User: The target is an exosome protein from Thermoproteus.

Target sequence: MQEPCSVRSIKAVAYCHSTEDCDKVAKALRNVLPGEVHVEKVTGYYGNVITMMYAEAVGCYATTIFANILKSIDNLDFQILLNNINIYKNKLFIRFNKQKALHGVLRLDSGDDVIHVEVRVPRAAANSLIETLVRLRGSGRGSQEKLEGGGGPRR

Starting binder: QGPFEGVDFKKLSKEEKKEVKKLAKLFLVDYIIVMGSPSKNSEIFMFLLSDDTDDEDMEEALKIIDKEYEPLLKALAKQ

Expert: All structures and binding effects discussed here are computed predictions, not measurements.

User: In the first trial, would one expect the binder swap M46G to bind less well than the starting design, our reference?

Expert: No, comparable binding is expected, so the reference stays. Binder Met46, in helix 2, rests against target Tyr15 and His116. Glycine gives that up, but its backbone hydrogen-bonds to Tyr15, and binder Leu49 meets target Met52, which may compensate.

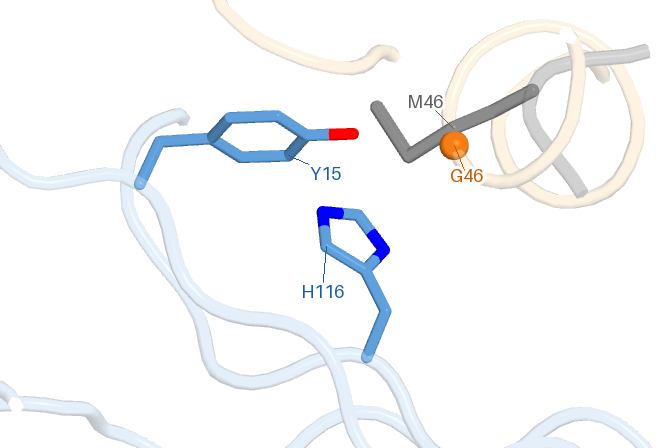
M46G beside target Tyr15 and His116, with the old side chain gray, the new one orange and target residues blue. Dashes in these pictures mark polar contacts in a single prediction; the text follows the consensus of the predictions, so the two can differ.

User: Should I worry that S42H might wreck binding?

Expert: No, predicted binding hardly moves, and the swap is not kept. Binder Ser42, in helix 2, has no lasting contact, whereas the larger histidine reaches target His116. Elsewhere, a salt bridge to target Lys91 appears and another to Lys89 disappears.

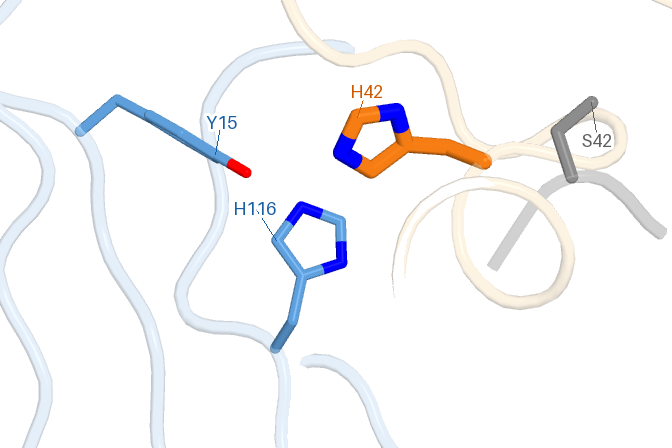
S42H with target Tyr15 and His116.

User: Does L76S make the binder less sticky?

Expert: No, it is predicted to be about as sticky, and the reference stands. Binder Leu76, in helix 3, lies against target Tyr46, which serine only grazes. That hydrophobic contact seems dispensable.

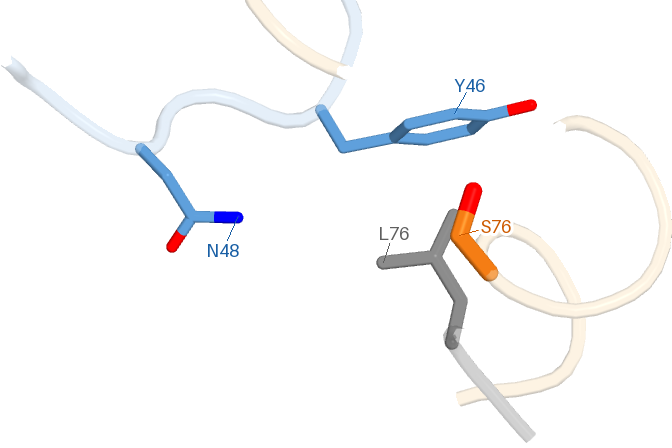
L76S near target Tyr46 and Asn48.

User: Would F27H, I33F and E43T together strengthen the grip?

Expert: No, the predicted grip is far weaker, so they are dropped. In the reference, binder Phe27 and Ile33, in helix 1, cover target Tyr45 and the Asn48 to Ile50 stretch, respectively. Binder Glu43, in helix 2, pairs with target Arg95 and hydrogen-bonds to His116. The variant cannot be placed reliably, and no single swap can be blamed.

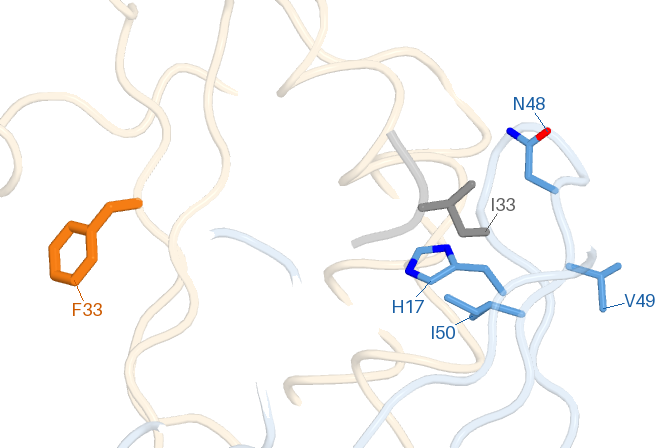
I33F overlaid on the reference pose, with target His17, Asn48, Val49 and Ile50.

User: Up, down or flat: what does E43W alone do to binding?

Expert: Down, sharply, in the prediction, so Glu43 stays. No trustworthy bound structure emerges. Tryptophan is bulky and uncharged, so it probably fits poorly where the binder's glutamate meets target Arg95 and His116, and it cannot form the salt bridge.

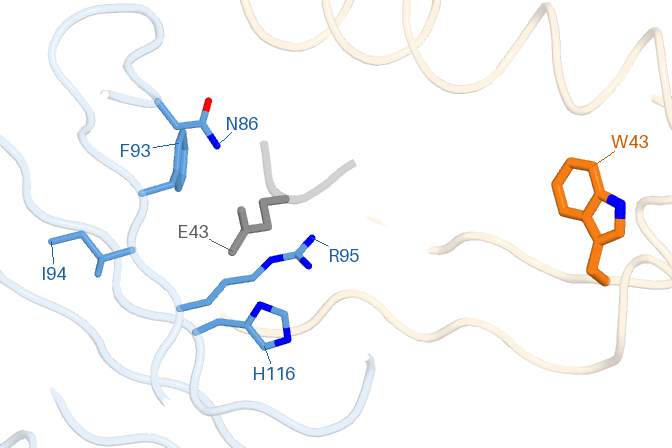
E43W overlaid on the reference pose, with target Asn86, Phe93, Arg95 and His116.

User: Rate D30A with E56Q and D57K: helps, hurts or neutral?

Expert: Hurts badly, by prediction, and the set is discarded. Binder Asp30, in helix 1, hydrogen-bonds to target Asn48 and the backbone of Tyr45 and Tyr46. Binder Glu56 and Asp57, in helix 3, pair with target Lys89. The variant's placement is uncertain, but losing those bonds or bringing a lysine near Lys89 could each contribute.

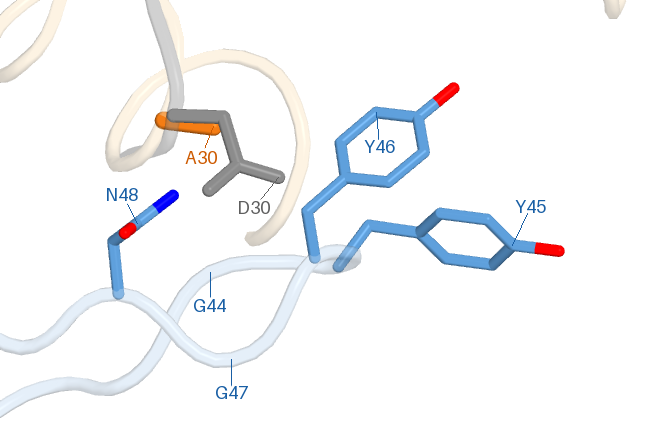
D30A overlaid on the reference pose, with target Gly44 through Asn48.

User: Would one expect S42H, D57E and E60D together to bind less well than the reference?

Expert: No, better binding is expected, and this becomes the reference. The binder's longer Glu57 lies against target Tyr88 and pairs with Lys91 instead of Lys89. Binder Asp60, also in helix 3, hydrogen-bonds to Tyr88, where Glu60 had no stable partner. Binder His42 makes no lasting contact and was neutral alone, which points toward the acidic swaps without isolating either.

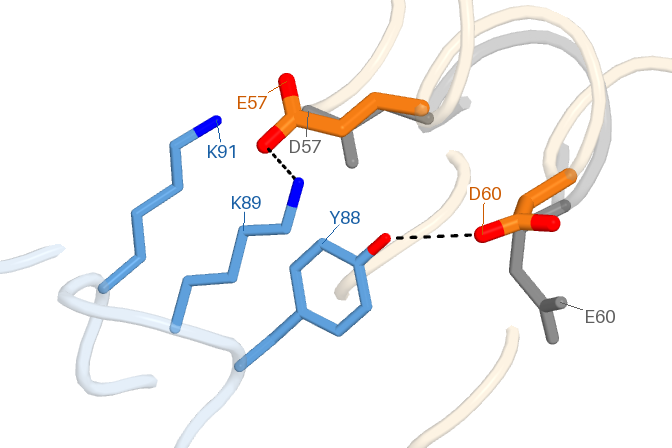
D57E and E60D with target Tyr88, Lys89 and Lys91.

User: I'm worried K40R might ruin binding. Should I be?

Expert: No, it is predicted to leave binding much as it is, and Lys40 stays. In this reference the binder's lysine, in helix 2, has no regular partner. Arginine keeps the charge and only brushes target Asn86.

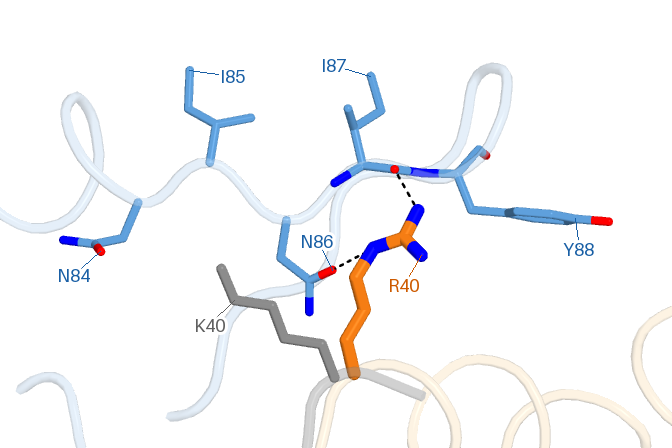
K40R beside target Asn84 through Tyr88.

User: With D52E, does the binder become less sticky?

Expert: No, modelled stickiness is similar, so the reference is unchanged. Binder Asp52, in the loop after helix 2, forms a salt bridge with target Arg120. Glutamate keeps it and adds some packing, suggesting that either length serves.

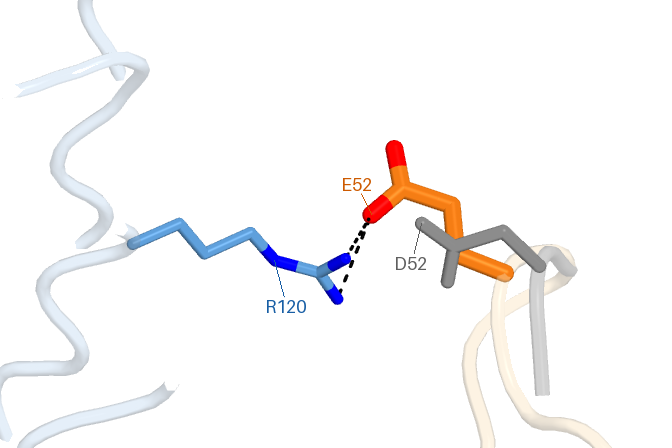
D52E with target Arg120.

User: Would S39A tighten the binder's grip?

Expert: Yes, the predicted grip strengthens, and Ala39 joins the reference. Both residues only skim target Arg95, so direct contact does not explain it. Alanine favors helices and may steady the start of helix 2. Nearby, binder Ser37 and Pro38 gain hydrogen bonds to target Asp112 and Arg95, respectively, although helix 1 loses contacts with target Tyr45.

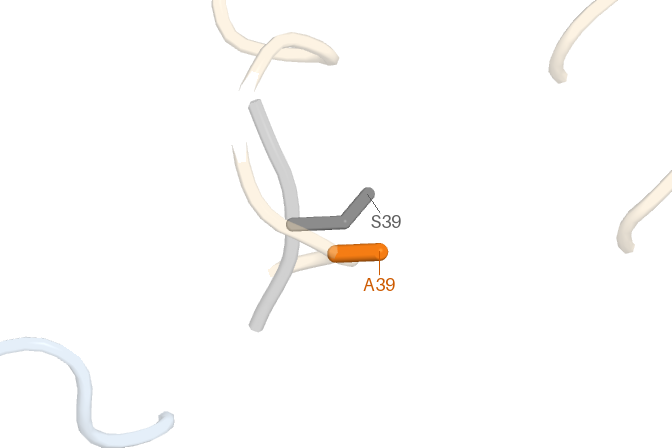
S39A, with no target residue close enough to be drawn.

User: Up, down or flat for M35S, A39E and F47M together?

Expert: Down, by a large predicted margin, and none is kept. In the reference, binder Met35 (helix 1) and Ala39 are marginal to the interface, while Phe47 (helix 2) nestles among target Val13, Phe93 and His116 through Glu118. Losing that ring is a plausible cause, but the swaps are not separated and the variant has no dependable bound structure.

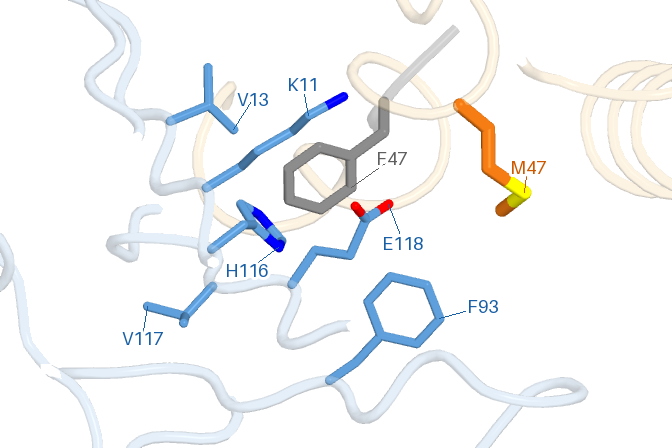
F47M overlaid on the reference pose, with target Val13, Phe93 and His116 through Glu118.

User: Rate I33V: helps, hurts or neutral?

Expert: Helps, according to the prediction, and it enters the reference. The binder's smaller Val33 keeps target Asn48 and Ile50 but releases Val49. Binder Leu26 regains its backbone hydrogen bond to target Tyr45, and binder Phe27 settles against Tyr45 and Tyr46. Trimming the side chain perhaps lets helix 1 seat better.

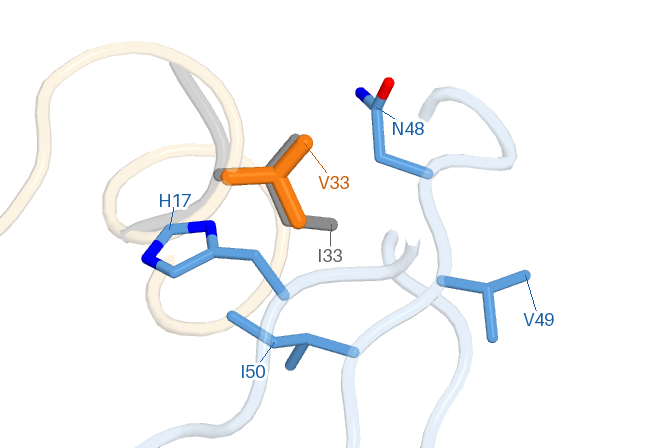
I33V with target His17, Asn48, Val49 and Ile50.

User: Would one expect L49H to bind less well than the reference?

Expert: Yes, far weaker binding is expected, so Leu49 remains. This binder leucine, in helix 2, has no persistent contact here, while histidine hydrogen-bonds to target Lys11 and Tyr15 and touches Met52. However, binder Val29 and Ile32 lose packing, and binder Ser37 loses its backbone bond to target Asp112. The polar ring may make its contacts at the cost of shifting the binder.

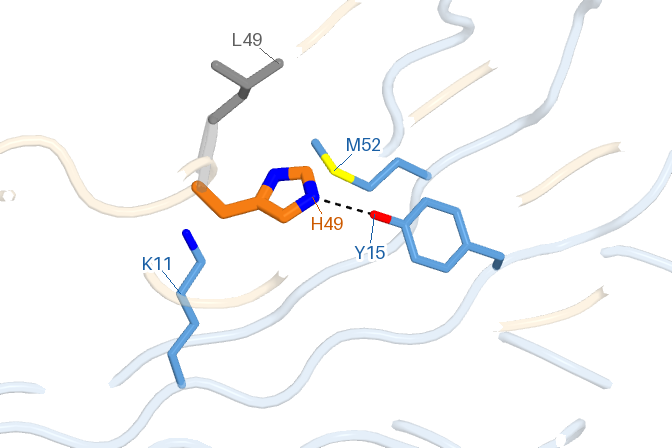
L49H with target Lys11, Tyr15 and Met52.

User: Should I worry that K14P, L26M and N41V together might wreck binding?

Expert: No, predicted binding is about level, and the reference holds. In helix 1, binder position 14 is off the interface either way, and Met26 reproduces leucine's contacts with target Gly44 and Tyr45. In helix 2, binder Val41 gives up asparagine's hydrogen bond to target Asn86, while binder His42 gains one to target Tyr15, possibly an even trade.

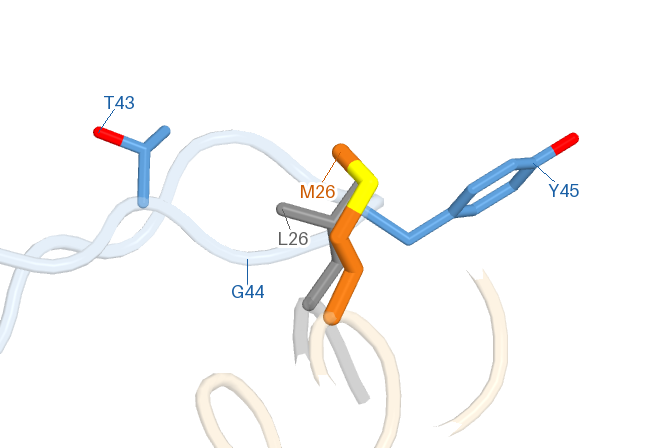
L26M with target Thr43, Gly44 and Tyr45.

User: Do L26I, M46F and F47A together make the binder less sticky?

Expert: Yes, it is predicted to be less sticky, so they are set aside. Binder Phe46 takes over the site around target Val13 and Phe93 that Phe47 filled, leaving Ala47 without a partner. Binder Ile26 lacks the backbone bond to target Tyr45, and binder Leu23 and Phe27 lose that tyrosine too. Refilling the site apparently fails to offset the other changes.

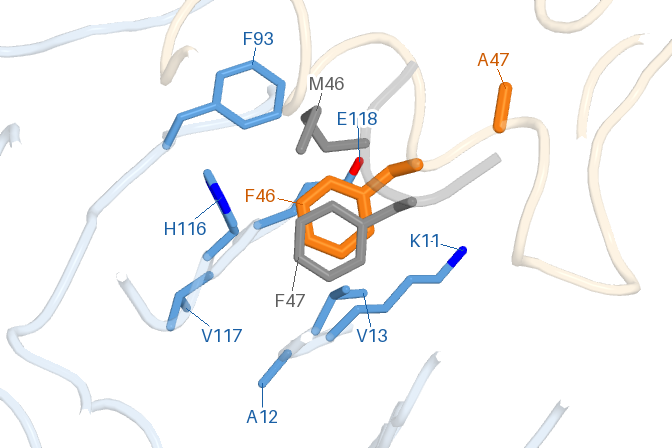
M46F and F47A, with the old binder overlaid on the new pose, near target Val13, Phe93 and His116.

User: Would Y31M, N41V and E57D together strengthen the grip?

Expert: Yes, the predicted grip is far stronger, making this the reference. Binder Asp57 hydrogen-bonds to target Tyr88 and pairs with Lys89 instead of Lys91. Binder His42 gains packing on target Val13 and Tyr15, plus a hydrogen bond to Tyr15, much as in the earlier trial containing N41V. Binder Met31, in helix 1, has no stable contact, like the tyrosine before it, and Val41 again loses target Asn86. No single swap can be credited.

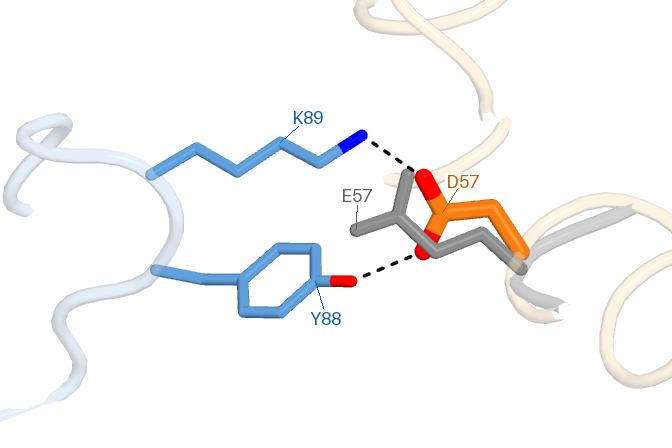
E57D, with the old binder overlaid on the new pose, beside target Tyr88 and Lys89.

User: Which design is best overall?

Expert: That last variant, which is predicted to bind far better than the start, with a confidently modelled interface. Its net changes are Y31M, I33V, S39A, N41V, S42H and E60D.

Final binder: QGPFEGVDFKKLSKEEKKEVKKLAKLFLVDMIVVMGSPAKVHEIFMFLLSDDTDDEDMEDALKIIDKEYEPLLKALAKQ

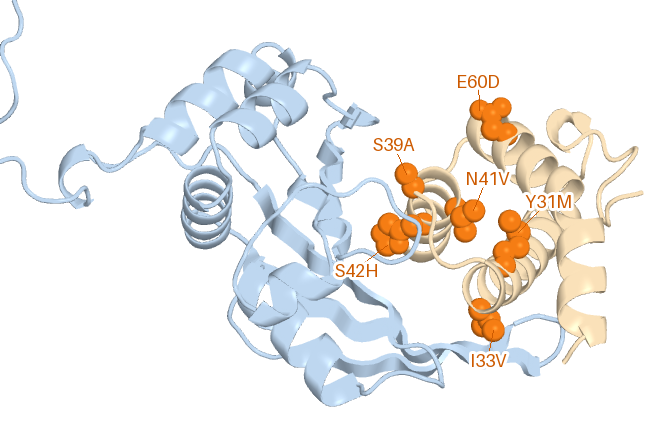
The final complex, with the target pale blue, the binder pale orange and side chains that differ from the start as orange spheres.

User: What does this target want from a binder?

Expert: The predictions favor hydrophobic binder residues at 23, 26, 27 and 29 against the target's Val42 to Tyr46 stretch, with binder Asp30 hydrogen-bonding there and a compact Val33 beside target Ile50. Binder Ser37 bonds to target Asp112 and His116.

In helix 2, they favor alanine at 39, histidine at 42 against target Tyr15, glutamate at 43 and an aromatic ring at 47. In the final model, binder Glu43 bonds to target Asn86 and binder Phe47 lies among target Tyr88, Lys89, Lys91 and Phe93, so this helix's partners can shift. Acidic binder residues at 52, 54 and 57 complement target Lys89.

The predictions argue against tryptophan at binder position 43 and histidine at 49. Less certainly, since these swaps came in groups, they discourage removing the binder's acids at 30, 56 and 57, enlarging position 33 or replacing Phe47.